The target is the probable chemoreceptor glutamine deamidase CheD from Vampirovibrio. Its binding site consists mostly of loops, including a stretch rich in phenylalanine and glycine, with a few helical residues alongside.

Target sequence: MSLQTTETILHGELKVSNNRSTVLYIANLTTSMAVAIYDPVLKVGGMAHIVLPESRLAALEGEEKPPATFADEAVPLLVEAYLEAGGQKQNAQVRMAGGSQLFNFGGGGGNYLNVGSRNSTAIRASLSKLGFTLEKADTGGNKARRVRLVIASGQFSVAQLGGTTLSL

The starting design is a 72-residue minibinder: HPSKAELKRLRAALRKKVKKYAKATGDEDLDEIVKDLDKLEVALEKADSDEALRKIGDAMFRLFQRFVKKFE

Predicted structure:
Amino acid sequence: MSLQTTETILHGELKVSNNRSTVLYIANLTTSMAVAIYDPVLKVGGMAHIVLPESRLAALEGEEKPPATFADEAVPLLVEAYLEAGGQKQNAQVRMAGGSQLFNFGGGGGNYLNVGSRNSTAIRASLSKLGFTLEKADTGGNKARRVRLVIASGQFSVAQLGGTTLSL
Amino acid sequence: HPSKAELKRLRAALRKKVKKYAKATGDEDLDEIVKDLDKLEVALEKADSDEALRKIGDAMFRLFQRFVKKFE
Repeated sequence: MSLQTTETILHGELKVSNNRSTVLYIANLTTSMAVAIYDPVLKVGGMAHIVLPESRLAALEGEEKPPATFADEAVPLLVEAYLEAGGQKQNAQVRMAGGSQLFNFGGGGGNYLNVGSRNSTAIRASLSKLGFTLEKADTGGNKARRVRLVIASGQFSVAQLGGTTLSL
Repeated sequence: HPSKAELKRLRAALRKKVKKYAKATGDEDLDEIVKDLDKLEVALEKADSDEALRKIGDAMFRLFQRFVKKFE
């Protein structure tokens, strides 16, 4: 068995690979979100590490952020990179994880500060607009997560605080 | 965006939470967040349009993200 190469995806980054030895990895998801897209026929996969729901939240004075920082920009970019790497829309399996809530303010409008909920909503809206179906998600809660996408198999693993690992 | 009344409530709740941690830790960056939340109180009192409220909500959301990053 050849050695796997782990490629870490930092806040606001995205990566796509058709190299079967690659594992895409995000070490720490709290309020941020991982979106994974995978072609199980062609073995093409990608993952984006999304931090904020909407690009309008950046400073209008031309502040530069990594390309996948905002869900409304990140999802189209991930899909574009997936297609350019040879992935096909009809084969795509899309999964999502993250978006824990560290603080709860309750009451009317309290969900407005819930970054995870807003990221989830923005990601779902962008996927729907592009005609992609979100197949499975592990979002919310109050625990940090780690995620991996194995390019060879398409296994998308989500590990939570306390040692539980889920395969989506 | 939330209503003006909801934004005022959220700002006050967030300020209280950040101030508690600032006092407990002595973290100067948290003190700066409290100061910025105080500026938003003034902006909220003056806000008279949906655009103004949206900009204030966005600013408050960014301050909350800065606060949360202290715990990652």

The binder's first and third helices face the target's Phe103, Phe105, Tyr112 and Leu113, and the third also reaches the target's Leu52, Arg56 and Leu57. Each round mutates the running best, initially the starting design. All structures, and every gain, loss or tie described here, are computational estimates rather than measurements.

## Round 1: F67M

Does the binder bind the target better with F67M? No, it is predicted to bind about the same. The binder's Phe67, in the third helix, rests against the target's Phe103, and methionine does likewise. A flexible hydrophobic chain seems able to stand in for the ring here. The mutation is not kept.

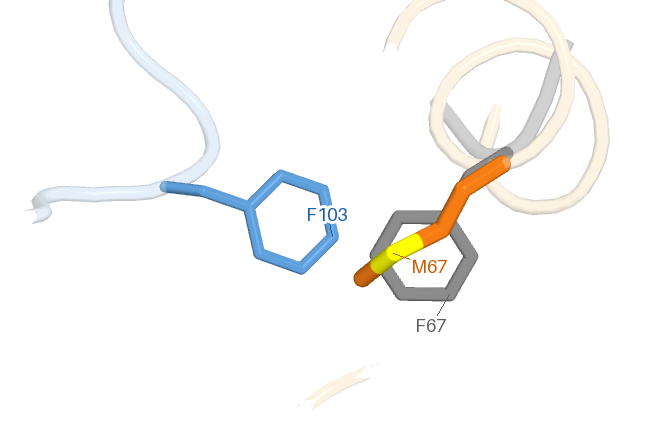
F67M beside the target's Phe103, with the old side chain in gray, the new one in orange and target residues in blue. The close-ups each come from a single predicted structure, whose polar contacts are dashed; a bond that most other predictions lack is treated as absent in the text.

## Round 2: F71L

Is the F71L variant an improvement over the running best? No, its predicted binding is on par. Near the end of the third helix, leucine preserves the contact with the target's Phe103, suggesting that a smaller hydrophobic group suffices. Elsewhere, the binder's Arg62 loses its hydrogen bond to the backbone of the target's Leu57. The starting design stays.

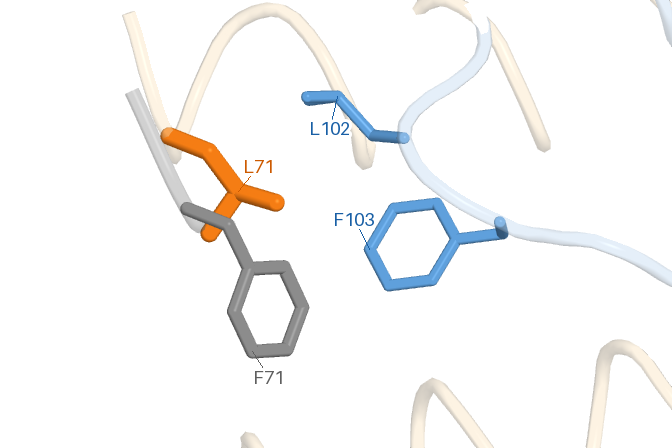
F71L with the target's Leu102 and Phe103.

## Round 3: G57Q and F67I

How do G57Q and F67I rate as a modification to binding? Harmful, the prediction suggests. In the third helix, the backbone of the binder's Gly57 hydrogen-bonds to the target's Tyr112. Glutamine loses that bond and only grazes the target's Tyr112 and Arg118, while the binder's Ile67 still meets the target's Phe103.

The binder's tail gains contacts, but its first helix loses some with the target's glycine-rich loop. Glycine may leave room for the tyrosine to approach, although the paired mutations prevent assigning blame. Neither is kept.

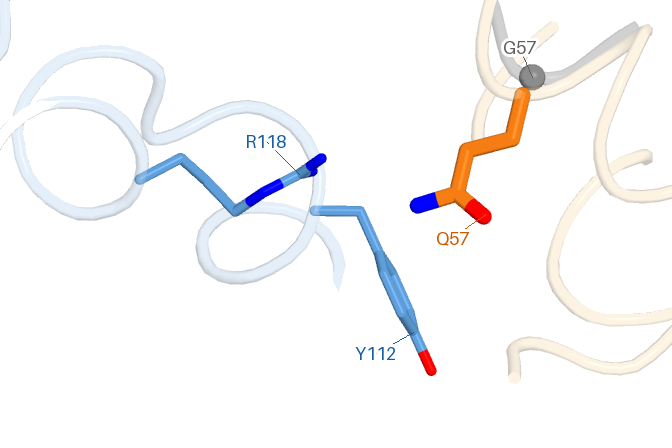
G57Q with the target's Tyr112 and Arg118.

## Round 4: P2W and E6T

Is the variant with P2W and E6T a weaker or stronger partner for the target? Weaker, as modelled. Tryptophan in the binder's opening loop retains proline's contact with the target's Tyr112 and also reaches Gly109. In the first helix, threonine only brushes the target's Gly108, against which glutamate packs.

The binder's Arg9 loses its contact with the target's Gly107 and its hydrogen bond to the Gly108 backbone. A new bond from the binder's Gln65 to the target's Thr31 apparently does not compensate. Both mutations are dropped.

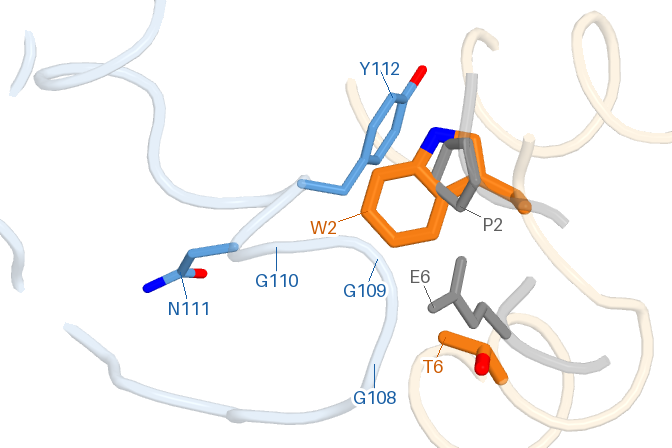
P2W and E6T beside the target's loop from Gly108 to Tyr112.

## Round 5: L10S

Would L10S make this binder worse or better at binding the target? Worse, by the prediction. From the first helix, the binder's Leu10 nestles against the target's Gly109, Tyr112 and Leu113. Small, polar serine hardly reaches the latter two, and the binder's Glu6 and Arg9 lose contacts with the glycine-rich loop. The binder's Leu7 and Met60 pick up the target's Tyr112, but probably cannot replace leucine's hydrophobic packing. Leucine stays.

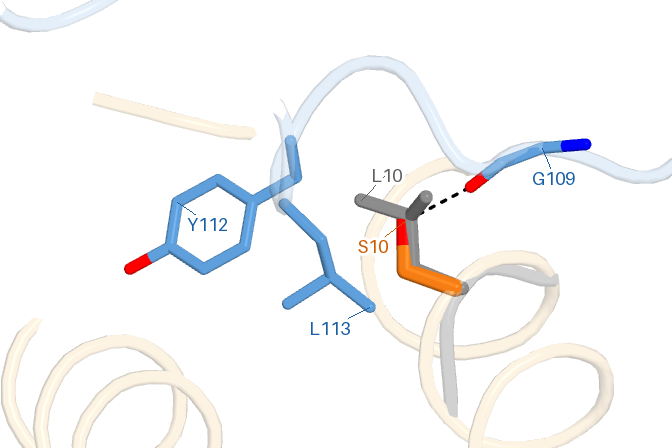
L10S with the target's Gly109, Tyr112 and Leu113, the old binder being overlaid on the new pose.

## Round 6: P2H

How does the P2H variant stack up against the running best? It falls behind in predicted binding. Histidine lies against the target's Tyr112 as proline does, and the binder's Asp58 gains a hydrogen bond to that tyrosine. However, the binder's Glu6 and Arg9 lose contacts around the target's Gly107 and Gly108, much as in round 4. Proline's rigidity may help position the start of the first helix. The starting design remains the running best.

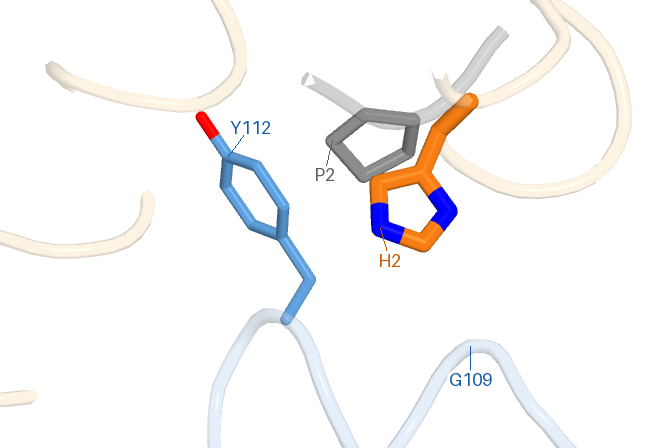
P2H with the target's Gly109 and Tyr112.

## Round 7: R62N

Does the binder bind better with R62N? No, computed binding is about the same. The binder's Arg62, in the third helix, both packs against the target's Leu57 and hydrogen-bonds to its backbone. Asparagine keeps only the bond, and the binder's Glu72 loses its packing against the target's Thr30. Arginine's length and charge seem dispensable, but the mutation is not carried forward.

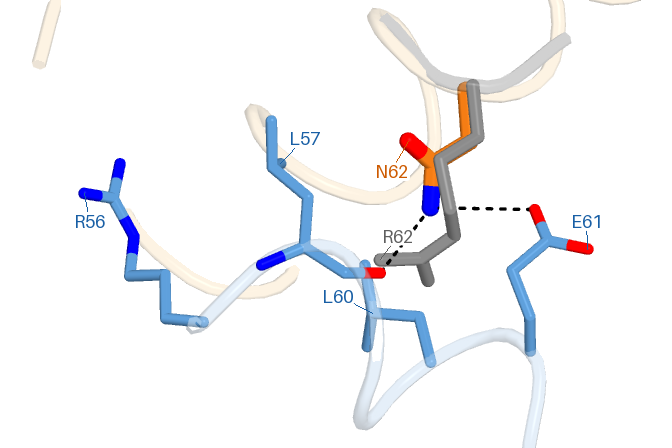
R62N with the target's Arg56, Leu57, Leu60 and Glu61.

## Round 8: D58E and V68I

Is the variant with D58E and V68I an improvement over the running best? No, it is expected to bind on par. Both positions lie in the third helix. Glutamate preserves aspartate's salt bridge to the target's Arg56 and the bond from its own backbone to the target's Tyr112, but gives up packing against Leu57.

Isoleucine, a carbon larger than valine, reaches the target's Leu102 as well as Phe103, while the binder's Phe61 loses the target's Leu113. Gains and losses may cancel, and the pair is not kept.

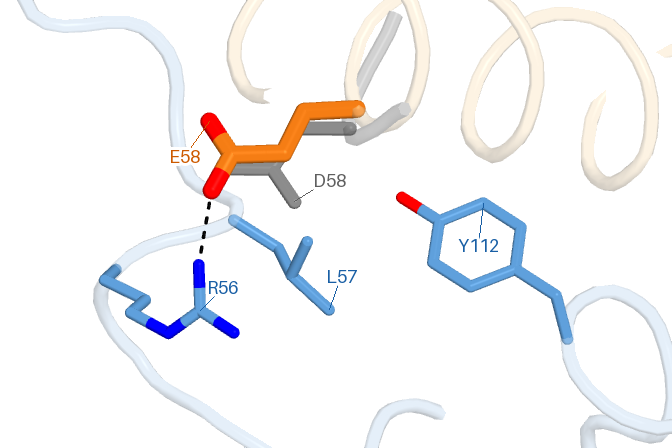
D58E with the target's Arg56, Leu57 and Tyr112.

## Round 9: V68I and K69R

How do V68I and K69R rate as a change to binding? Beneficial, the prediction suggests. Where the binder's Val68 meets the target's Phe103, isoleucine now settles against the target's Thr31 and Val115. Next along the helix, lysine only skims the target's His11, and arginine only skims His11 and Val51.

A better hydrophobic fit at position 68 is plausible, but V68I also appears in the tie of round 8, and neither mutation is tested alone. Both enter the running best.

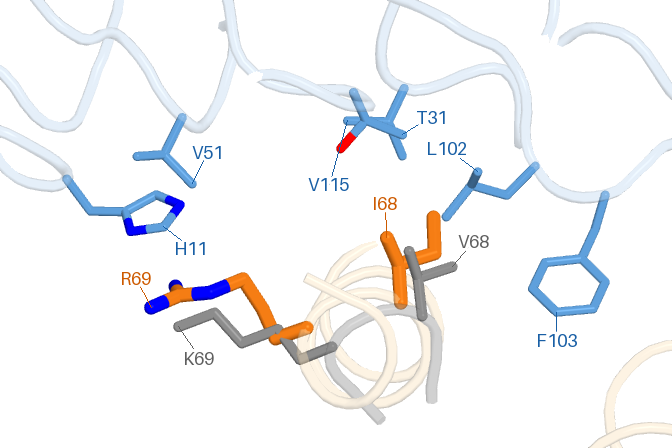
V68I and K69R with the target's His11, Thr31, Val51, Leu102, Phe103 and Val115.

## Round 10: E6S and L10F

Is the variant with E6S and L10F a weaker or stronger partner? Far weaker, as modelled. Serine loses glutamate's contact with the target's Gly108 and finds no lasting replacement. Phenylalanine retains leucine's contact with the target's Leu113 but trades Gly109 for Phe105.

The binder's Arg9 loses its hydrogen bonds to the target's backbone at Gly106 and Gly108, although new bonds form toward the binder's tail. The bulky ring, the shortened side chain at position 6, or both may unsettle the first helix against the loop. Neither is kept.

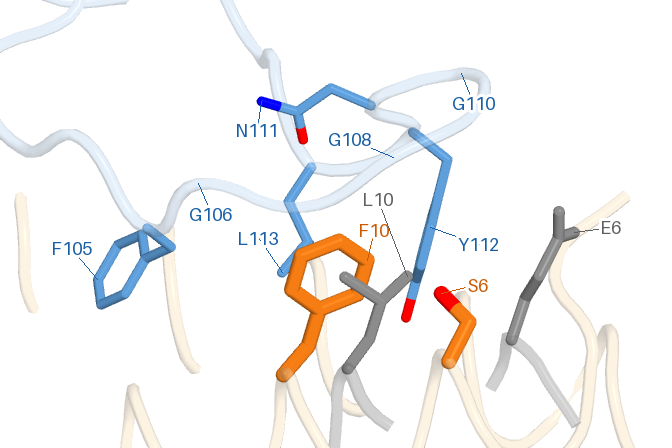
E6S and L10F with target residues including Phe105, Gly108, Tyr112 and Leu113.

## Round 11: F64A

Would F64A make this binder worse or better at binding? Far better, by the prediction. The binder's Phe64, in the third helix, contacts the target's Phe103, Phe105, Leu113 and Val115, of which alanine keeps Phe105 and Leu113. New packing appears around it: the binder's Leu14, Arg62 and Gln65 meet the target's Leu113, Leu52 and Val115, respectively.

The large ring may have propped the surfaces apart, whereas small, helix-friendly alanine could let them settle together. The gain comes despite the binder's Glu6 and Arg9 losing some contacts with the glycine-rich loop. F64A joins the running best.

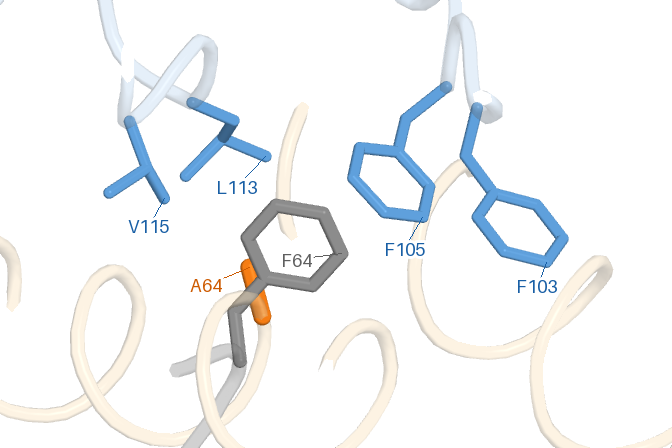
F64A with the target's Phe103, Phe105, Leu113 and Val115.

## Round 12: L7T and F67L

How does the variant with L7T and F67L stack up against the running best? Behind it in predicted binding. In the first helix, the binder's Leu7 just grazes the target's Tyr112, and threonine makes no persistent contact. Leucine at position 67 meets the target's Phe103 and Phe105, as phenylalanine now does.

The binder's Arg62 loses its packing against the target's Leu52 and its bond to the Leu57 backbone, while other third-helix residues gain contacts. These mixed changes do not clearly explain the decline. Both mutations are dropped.

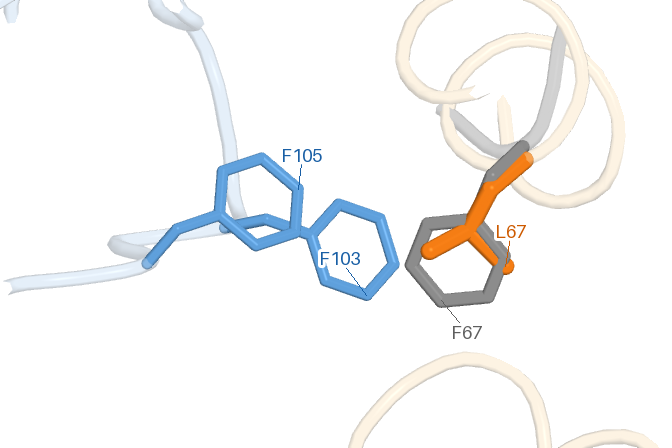
F67L with the target's Phe103 and Phe105.

## Round 13: M60I and E72Q

Does the binder bind better with M60I and E72Q? Yes, it is predicted to bind better. Position 60, in the third helix, only brushes the target's Leu113 with either side chain. At the binder's tip, Glu72 hydrogen-bonds to the target's Thr30 and Thr31. Glutamine gives up those bonds but still rests on Thr30, adds packing against the target's Gln101 and Leu102, and bonds to the Leu102 backbone.

Unlike a charged carboxylate, an amide can donate a hydrogen bond, which may suit this spot. The binder's Phe61 also gains the target's Leu52 and Leu113 as other binder residues lose them. The credit cannot be divided, and both mutations are carried forward.

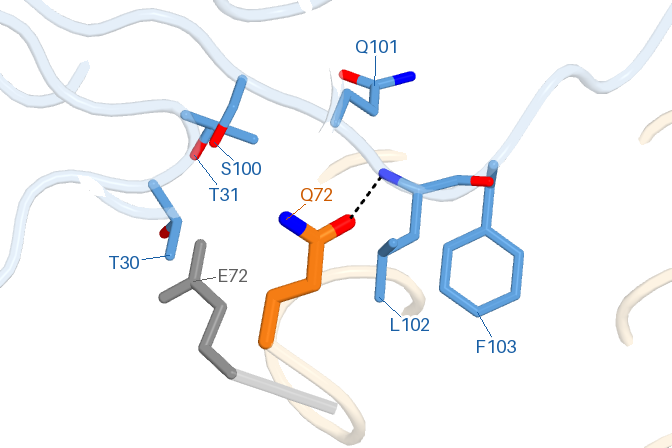
E72Q with the target's Thr30, Thr31 and Ser100 to Phe103.

## Round 14: R62K and R69E

Is the variant with R62K and R69E an improvement over the running best? No, its computed binding is on par. Lysine at position 62 leaves the target's Leu57 for Leu60 and forms a salt bridge with the target's Glu61. Glutamate at position 69 loses arginine's faint contact with the target's His11 and Val51. The salt bridge may be worth little in competition with water, or the mutations may offset each other. Neither is kept.

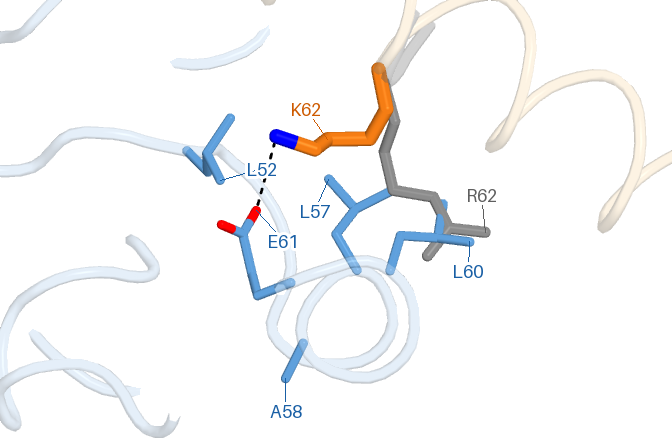
R62K with the target's Leu52, Leu57, Ala58, Leu60 and Glu61.

## Round 15: E6P

How does E6P rate as a modification to binding? Harmful, the prediction suggests. The binder's Glu6 now only skims the target's Gly107 and Gly108, and proline skims Gly107 alone. The binder's Lys17 even gains a hydrogen bond to the backbone of the target's Asn104, so the contacts explain little. Proline restricts the backbone and lacks an amide hydrogen, which could disturb the first helix. Glutamate stays.

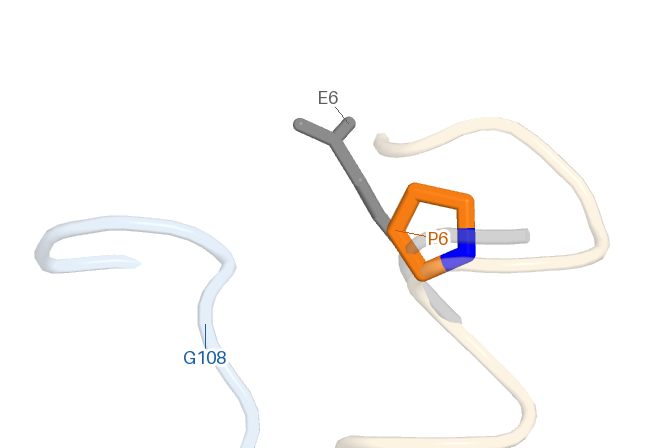
E6P with the target's Gly108.

## Round 16: E6A and Q72M

Is the variant with E6A and Q72M a weaker or stronger partner? Far weaker, as modelled. Alanine keeps a slight contact with the target's Gly107 but not Gly108. Methionine still lies against the target's Thr30 and Leu102, but loses Gln101 and the hydrogen bond to the Leu102 backbone. The binder's Arg62 also parts from the target's Leu57. Removing glutamine's amide is a plausible cause, though E6A may contribute. Both are dropped.

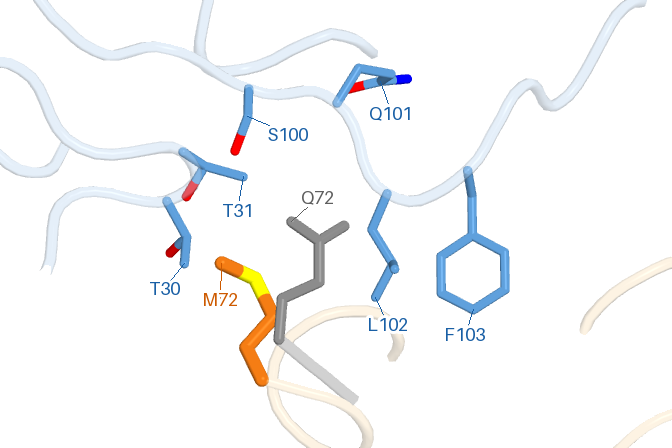
Q72M with the target's Thr30, Thr31 and Ser100 to Phe103.

## The overall best

Which design comes out ahead? The round 13 design does, carrying M60I, F64A, V68I, K69R and E72Q. It is predicted to bind far better than the start, and its interface is modelled with confidence.

Final sequence: HPSKAELKRLRAALRKKVKKYAKATGDEDLDEIVKDLDKLEVALEKADSDEALRKIGDAIFRLAQRFIRKFQ

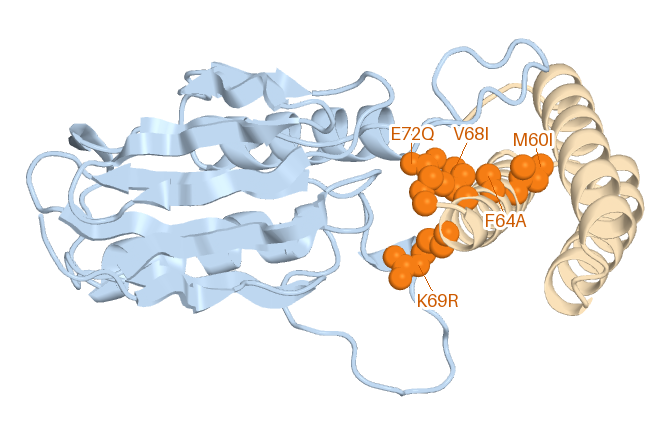
The final complex, with the target in pale blue, the binder in pale orange and side chains that differ from the start as orange spheres.

## What the target wants

What do the predictions favor? Chiefly, they favor a hydrophobic face with side chains sized to fit. On the binder's third helix, aromatic Phe61 spans a patch including the target's Leu52, Leu57, Leu113 and Val115, while Phe67, Ile68 and Phe71 gather around the target's Phe103. Methionine at 67 or leucine at 71 is tolerated in the starting design. In the middle of this face, alanine at 64 is strongly favored over phenylalanine, the only gain traced to a single mutation.

Among polar positions, the predictions support an acidic residue at binder position 58, facing the target's Arg56, and glutamine at 72, bonding to the target's Leu102 backbone. Position 62 accepts several polar side chains. The benefits of the binder's Ile68 with Arg69, and Ile60 with Gln72, are seen only as pairs.

Around the target's Tyr112 and glycine-rich loop, the predictions favor keeping the binder's Pro2, Glu6, Leu10 and Gly57. They argue against aromatic replacements at 2, serine or phenylalanine at 10, glutamine at 57, methionine at 72, and L7T with F67L. Every variant that replaces Glu6 also fares worse, although many of these cautions rest on paired mutations.